# Designing an antibody Fv against a cytochrome b5 reductase domain

The target is the FAD-binding FR-type domain of NADH-cytochrome b5 reductase 2 from Coccidioides immitis.

Target sequence: QGWVDLKLAGIETLSHNVKRFRFEFPDSESVSGLHIASALLTKYKGPKDEKPTIRPYTPVSEEEQPGYLDLVVKQYPNGPMSTHLHNMAVGQQLSFKGPIPKYPWE

Starting Fv, numbered sequentially along each chain: VH: QVQLVQSGAEVKKPGASVKVSCKAFGYTFSINFLHWVRQAPGQGLEWVGWIFPPLEYPNYAQKFQGRVTMTRDTSISTAYMELSRLRSDDTAVYYCARDLGDTGALAIWGQGTMVTVSS VL: DIQMTQSPSSVSASVGDRVTIACRASESIDLQLNWYQQRPGKAPQLLIYAADILHSGVPSRFSGSGSGTDFTLTINSLQPEDFATYYCQQTKGSEFTFGGGTKLEIK

Predicted structure:
Amino acid sequence: QGWVDLKLAGIETLSHNVKRFRFEFPDSESVSGLHIASALLTKYKGPKDEKPTIRPYTPVSEEEQPGYLDLVVKQYPNGPMSTHLHNMAVGQQLSFKGPIPKYPWE
Amino acid sequence: QVQLVQSGAEVKKPGASVKVSCKAFGYTFSINFLHWVRQAPGQGLEWVGWIFPPLEYPNYAQKFQGRVTMTRDTSISTAYMELSRLRSDDTAVYYCARDLGDTGALAIWGQGTMVTVSS
Amino acid sequence: DIQMTQSPSSVSASVGDRVTIACRASESIDLQLNWYQQRPGKAPQLLIYAADILHSGVPSRFSGSGSGTDFTLTINSLQPEDFATYYCQQTKGSEFTFGGGTKLEIK
Repeated sequence: QGWVDLKLAGIETLSHNVKRFRFEFPDSESVSGLHIASALLTKYKGPKDEKPTIRPYTPVSEEEQPGYLDLVVKQYPNGPMSTHLHNMAVGQQLSFKGPIPKYPWE
Repeated sequence: QVQLVQSGAEVKKPGASVKVSCKAFGYTFSINFLHWVRQAPGQGLEWVGWIFPPLEYPNYAQKFQGRVTMTRDTSISTAYMELSRLRSDDTAVYYCARDLGDTGALAIWGQGTMVTVSS
Repeated sequence: DIQMTQSPSSVSASVGDRVTIACRASESIDLQLNWYQQRPGKAPQLLIYAADILHSGVPSRFSGSGSGTDFTLTINSLQPEDFATYYCQQTKGSEFTFGGGTKLEIK
């Protein structure tokens, strides 16, 4: 259905409530292809949830590098996805859906 | 400044369809859910659904599933809500609204569009 | 999905009074509750999000509290411009349902 699981590969703390998250595609040769302002949906279903949480984010990637995307996320009090993101550990996955536009990589 | 401007009032007969527009000014149409909420005369607020405009990806309240269609035209920063097979109890003011971060809070509202369904 | 019950349905109070409006969810919604004010003939306006966070520009006489299933909006020192209907809304479920509203009449 167009959902892709990406692995959290890096976390950079920018402020007390803002972090930069780097998500890698499953295949390092995959083209990220994201355009500036291309928004994505994120999906997460916790162990106690009957339905997944779906929320939008816009990546901050301006680089035409294959294999990853970056999110800069402000944690909102009681924001279910922003709180989940801020509690994730490197190596965990998150589901993404959207126009992952293909940049020419050659 | 950020604002949402909706199309004008509509009068429809039962069984017809109505399509309400919501034009966004002062921000990119590509970064938030856009919600639709209705309010029958003298009644409370009723959530109809949201659309994620970049993907034209909707989420409808079950009550409206099968009768509502949410779409958009990103070239003119406009979202649409179409409600079909209208009944008299669909008479309401229909609002569009933009949420705030991932809170689901509706921080910016359109002025509302009155839709009247009568014989 | 998740049902929201507001009480009372209406309340009359005087300028300067403290008014409390309650909202109850049919199941736990953690802190995922927002409050709105709607003046007659106007679109609703966001007052409080995440149960107790005031939206930008909202006067400090408004406050929210609660978690789980029981939530409260409090207006301290009621002003004439607070005559309006107030709605709670949950955002935990897949449908972002509203409470039935509380009409505040100032006397």

All structures and binding effects described here are computed, and none has been measured.

## Heavy and light loops and the light framework

Q: What do heavy N32H and F33D in CDR-H1 do together with light L31W in CDR-L1?

A: They come out behind in the prediction, so the starting design remains the baseline, the best design so far. Neither version can be placed reliably on the target, leaving no contacts to explain the difference.

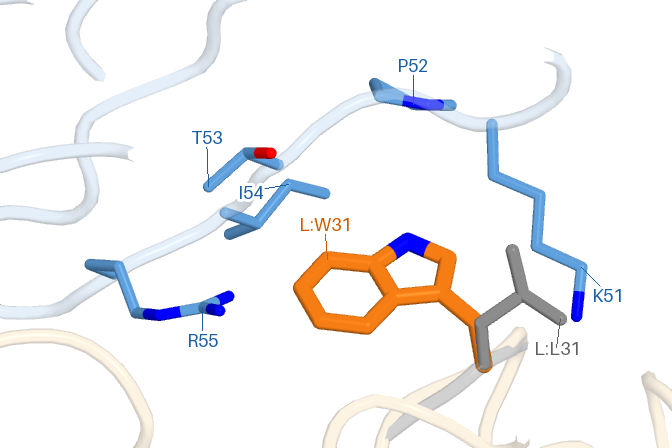
Light L31W near target K51, I54 and R55, with the old binder laid onto the new pose (old side chain gray, new one orange, target residues blue). Here and below, any dashes link polar atoms that lie close in one sampled model; the discussion ignores those that don't recur across predictions.

Q: Does it matter if light Y49F removes a hydroxyl from the framework?

A: Computed binding is essentially unchanged. The binding mode stays uncertain, and the substitution is not kept.

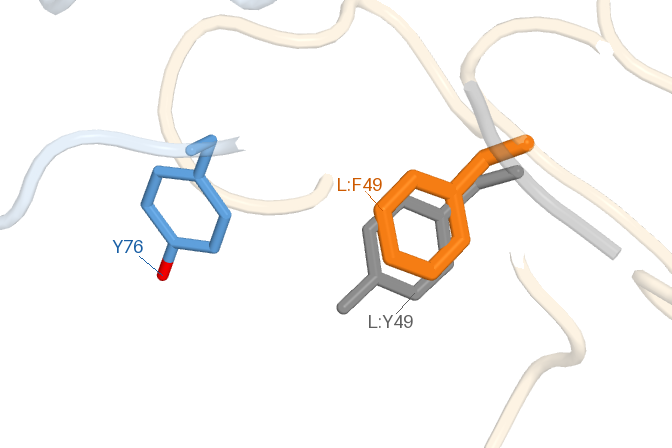
Light Y49F with target Y76.

Q: How does heavy D102W in CDR-H3 fare alongside light L31H and Q32H?

A: This is a poorer predicted binder and is set aside. With no dependable pose before or after, the loss cannot be traced to a contact or a single substitution.

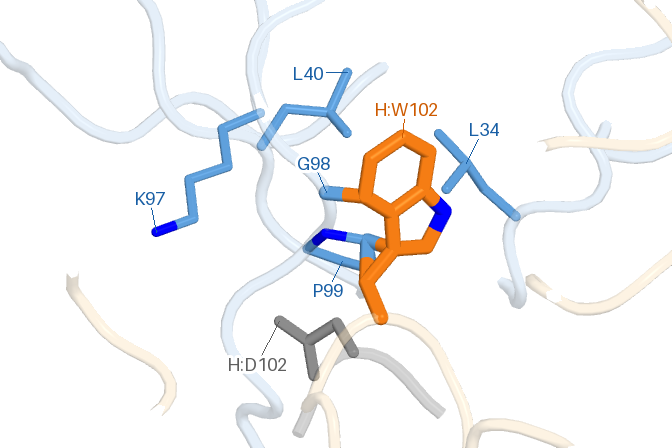
Heavy D102W with target L34, L40 and K97 to P99, the old binder laid onto the new pose.

Q: What happens when heavy G101Q adds a side chain to CDR-H3?

A: Computed binding goes up, and this design becomes the baseline. The Fv now has a credible pose, in which heavy Q101 lies against target Y76 and hydrogen-bonds to it. Glutamine offers an amide that glycine lacks, and replacing glycine may also steady the loop.

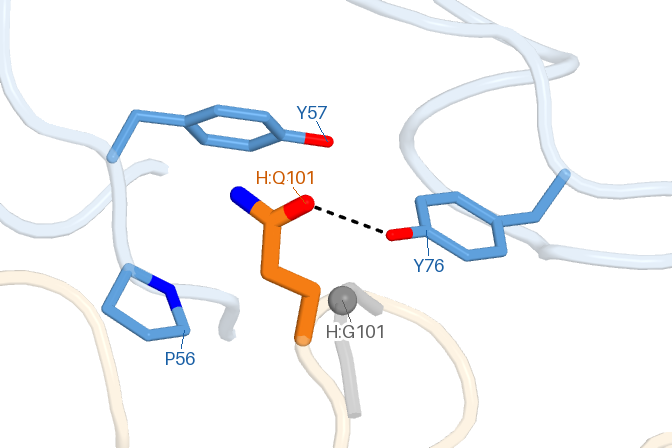
Heavy G101Q with target P56, Y57 and Y76.

## CDR-L1 and the heavy-chain loops

Q: What is the effect of placing a positive charge in CDR-L1 with light Q32R?

A: It is predicted to weaken binding, and the baseline stands. Light Q32 rests against target P80, whereas the arginine variant has no reliable pose. The longer, charged side chain may be hard to accommodate in these surroundings.

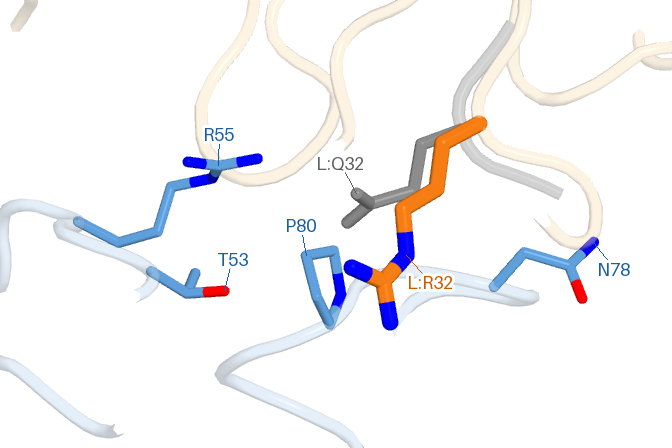
Light Q32R with target R55, N78 and P80.

Q: This step alters each heavy loop, with I31Y, L55H and D102Q. What follows?

A: Computed binding goes down sharply, the pose becomes uncertain, and all three are dropped. In the baseline, heavy I31 only grazes target P56 and T58, while heavy L55 nestles among target L41, K97, G98 and P99. Heavy D102 forms a salt bridge with target R55 and hydrogen-bonds to the target's S82 side chain and M81 and S82 backbone. Losing either the leucine's fit or the aspartate's charge could be costly, but this step cannot apportion the loss.

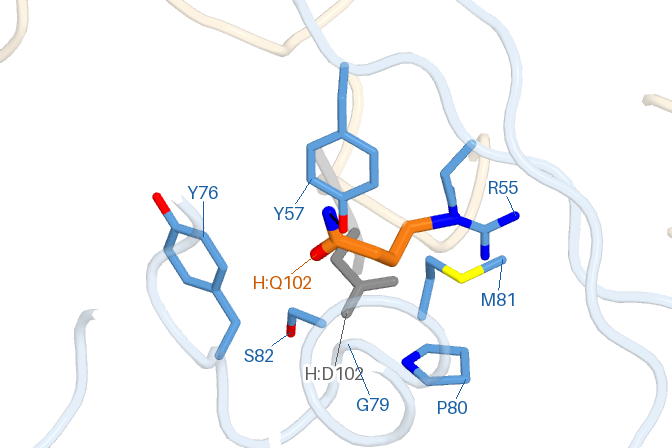
Heavy D102Q with target R55 and G79 to S82.

Q: What if light Q32R is combined with light L31G and heavy F33L?

A: The combination comes out ahead in the prediction, and all three enter the baseline. Heavy F33 touched target L41, I54, R55 and P56, of which the smaller leucine keeps only P56. Light G31 replaces the leucine's contact with target N78 by a backbone hydrogen bond. Light R32 retains the contact with target P80 and also lies along N78, hydrogen-bonding to its backbone. Elsewhere, light S94 meets target K51, and light K92 loses a salt bridge with target D49.

Since Q32R alone was unfavorable, context appears to matter. The neighboring glycine may give arginine room, though no substitution can be credited separately.

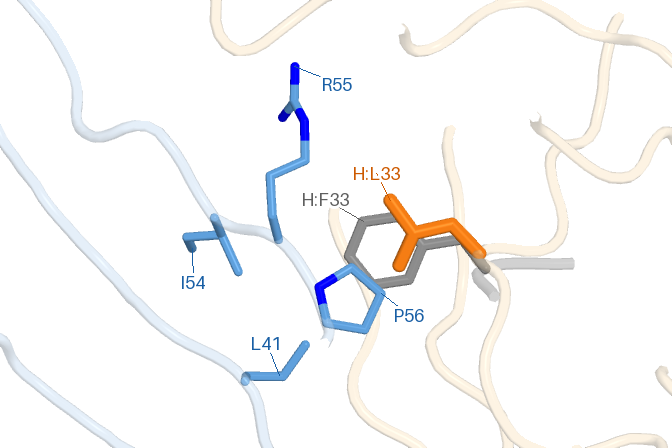
Heavy F33L with target L41, I54, R55 and P56.

Q: How does CDR-H2 respond to heavy L55T?

A: The result is a far poorer predicted binder with no trustworthy pose, so leucine stays. Threonine is shorter and more polar, and probably cannot cover the surface formed by target L41, K97, G98 and P99. The earlier loss involving heavy L55H fits this reading.

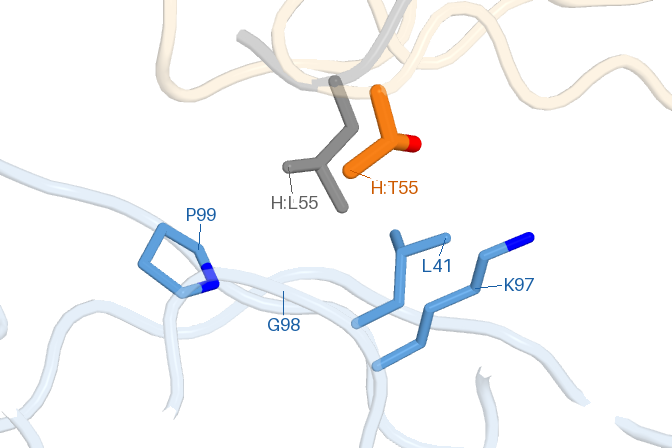
Heavy L55T with target L41 and K97 to P99.

## CDR-L3 and CDR-H3

Q: What does an acidic side chain, light S94D, do in CDR-L3?

A: Predicted binding holds about level, and serine is retained. Both residues touch target K51, but the aspartate forms no salt bridge with it, and light R32 loses its hydrogen bond to target N78. Nearby opposite charges do not necessarily pair.

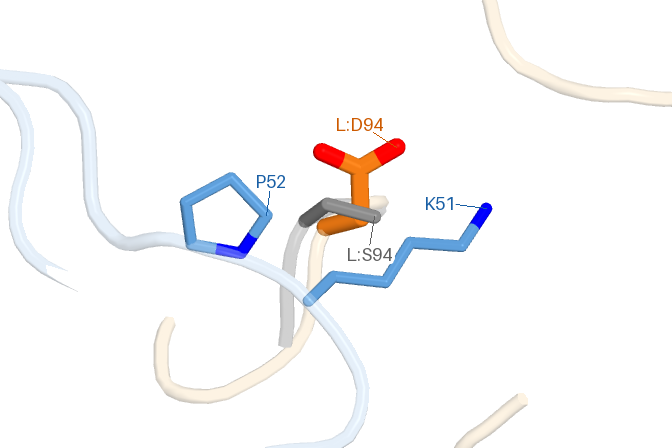
Light S94D with target K51 and P52.

Q: Heavy D102E keeps the charge and adds a methylene. What is the outcome?

A: It is expected to reduce affinity and is not adopted. Glutamate still hydrogen-bonds to target S82 and reaches target Y57 and Y76, but gives up the R55 salt bridge and the bond to the M81 backbone. Heavy T103 also leaves target Y76, and light A50 loses a backbone hydrogen bond to target N78. A new salt bridge from light E95 to target K51 evidently does not compensate. The site seems to suit aspartate's shorter reach.

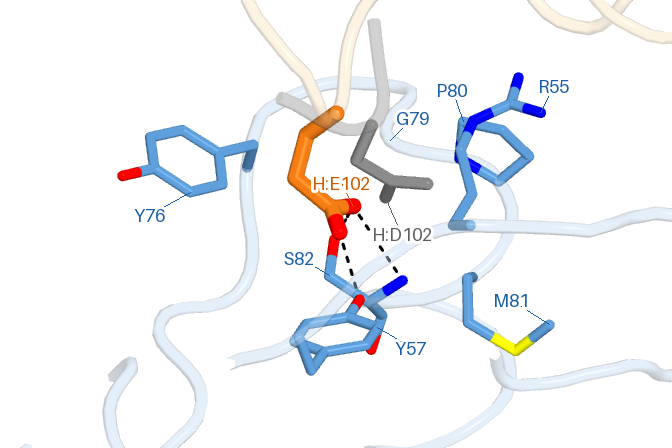
Heavy D102E with target R55, Y57, Y76, M81 and S82.

Q: What comes of replacing a CDR-L3 glycine through light G93N?

A: It is predicted to strengthen binding and joins the baseline. Glycine had no stable contact, whereas light N93 leans on target K51 and hydrogen-bonds through its backbone to target R55. Light S94 loses contact with target K51, while light E95 gains a salt bridge to it. The benefit may therefore involve the whole loop settling differently.

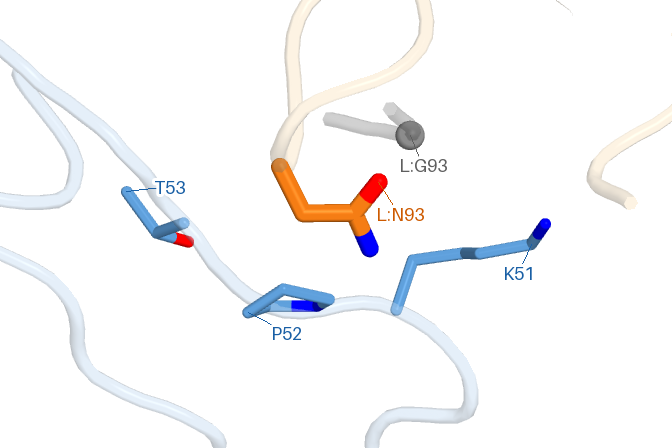
Light G93N with target K51, P52 and T53.

Q: How do light N93S, S94E and F96S perform together?

A: The prediction is about even, so the baseline is unchanged. Neither new serine holds a steady contact, and light E94 merely brushes target P52 and I54, where S94 had hydrogen-bonded to the P52 backbone. The light E95 salt bridge and a light T91 backbone bond to target R55 disappear, while heavy D102 gains contact with R55. These changes do not readily explain the level result.

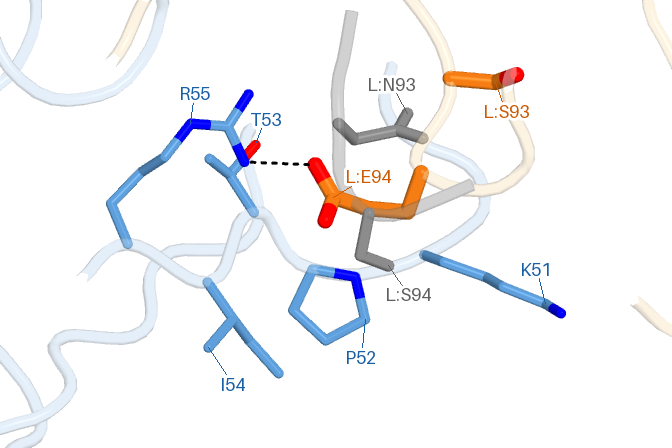
Light S94E and N93S with target K51 to R55.

## Across the heavy-chain face

Q: What results from heavy I31A in CDR-H1 with heavy L100I and G104L in CDR-H3?

A: This is a better predicted binder, and all three are carried forward. Heavy A31 sits against target P56, Y57 and T58, where isoleucine made only glancing contact, so a smaller residue may allow a closer approach. Heavy positions 100 and 104 previously had no steady contacts; now I100 skims target Y76 and L104 lies against target R55.

Heavy Y57 also gains contact with target I54, and heavy Q101 with target Y57, although light T91 and N93 lose their backbone bonds to target R55. The gain belongs to the set as a whole.

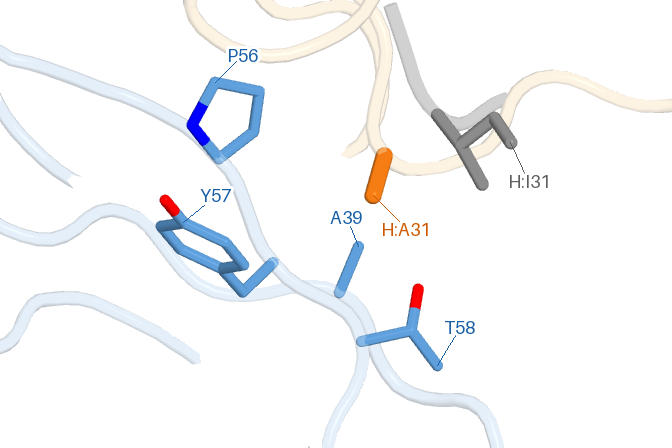
Heavy I31A with target A39, P56, Y57 and T58.

Q: What happens when heavy Y57T puts a small polar residue in CDR-H2?

A: Computed binding goes down, and tyrosine is kept. It spans target W3, L41, I54 and K97, while threonine reaches only L41.

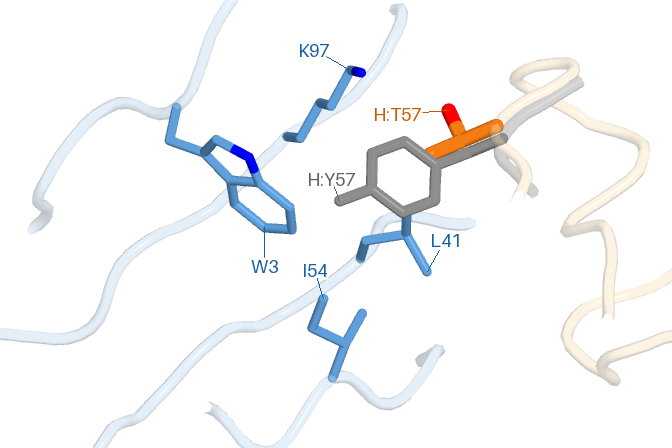
Heavy Y57T with target W3, L41, I54 and K97.

Q: And a hydrophobic residue at the same position, heavy Y57I?

A: This also comes out behind the baseline in the prediction and is discarded. Isoleucine touches target L41 and K97 but misses W3 and I54. Both substitutions suggest that this patch favors the reach and breadth of the tyrosine ring, beyond hydrophobicity alone.

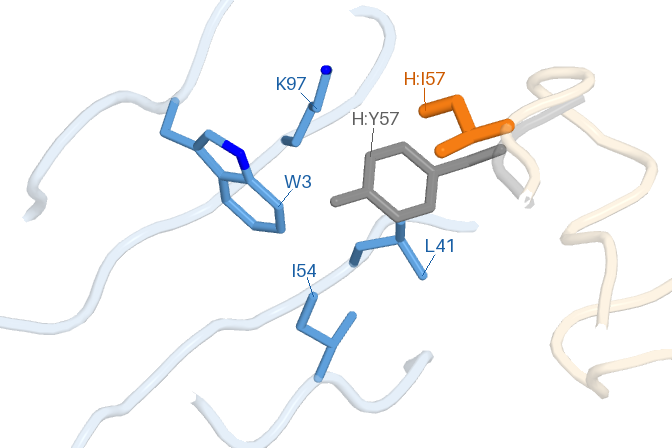
Heavy Y57I with target W3, L41, I54 and K97.

Q: How does heavy L104E, which adds a negative charge to CDR-H3, compare?

A: It is predicted to weaken binding, so leucine remains. Although leucine lies on target R55, glutamate contacts target P80 instead. Heavy D99 gains a salt bridge with target R55, and heavy Q101 trades its bond to the target P56 backbone for contacts with R55 and Y76. Heavy A31 loses target P56 and Y57. The new polar interactions apparently fail to repay the lost packing.

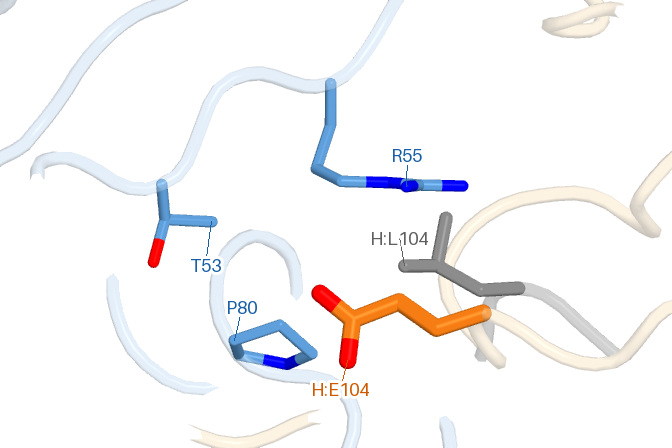
Heavy L104E with target T53, R55 and P80.

## The whole interface

The best design overall is the baseline established by heavy I31A, L100I and G104L. It also carries heavy F33L and G101Q and light L31G, Q32R and G93N. It is a far better predicted binder than the start, with a confidently modelled interface.

Final Fv: VH: QVQLVQSGAEVKKPGASVKVSCKAFGYTFSANLLHWVRQAPGQGLEWVGWIFPPLEYPNYAQKFQGRVTMTRDTSISTAYMELSRLRSDDTAVYYCARDIQDTLALAIWGQGTMVTVSS VL: DIQMTQSPSSVSASVGDRVTIACRASESIDGRLNWYQQRPGKAPQLLIYAADILHSGVPSRFSGSGSGTDFTLTINSLQPEDFATYYCQQTKNSEFTFGGGTKLEIK

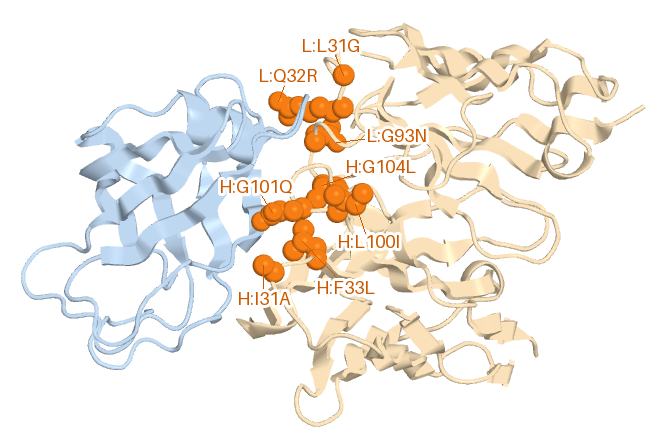
The whole final complex, with the target pale blue, the binder pale orange and side chains that differ from the start as orange spheres.

The predictions favor an interface carried mainly by the heavy chain. In CDR-H2, they favor leucine at heavy 55 and a broad tyrosine ring at heavy 57, covering the surface around target L41 and K97. In CDR-H3, they favor a hydrogen-bonding glutamine at heavy 101 and a short acid, aspartate, at heavy 102, linking target R55 with M81 and S82.

Small alanine at heavy 31, leucines at heavy 33 and 104, and light G31 and R32 near target N78 and P80 are supported only in combination. Asparagine at light 93 improves predicted binding by itself, although CDR-L3 tolerates some change.

The predictions argue against shortening heavy L55 to a polar residue, removing the ring of heavy Y57, lengthening heavy D102, or swapping heavy L104 for an acid simply because target R55 is nearby.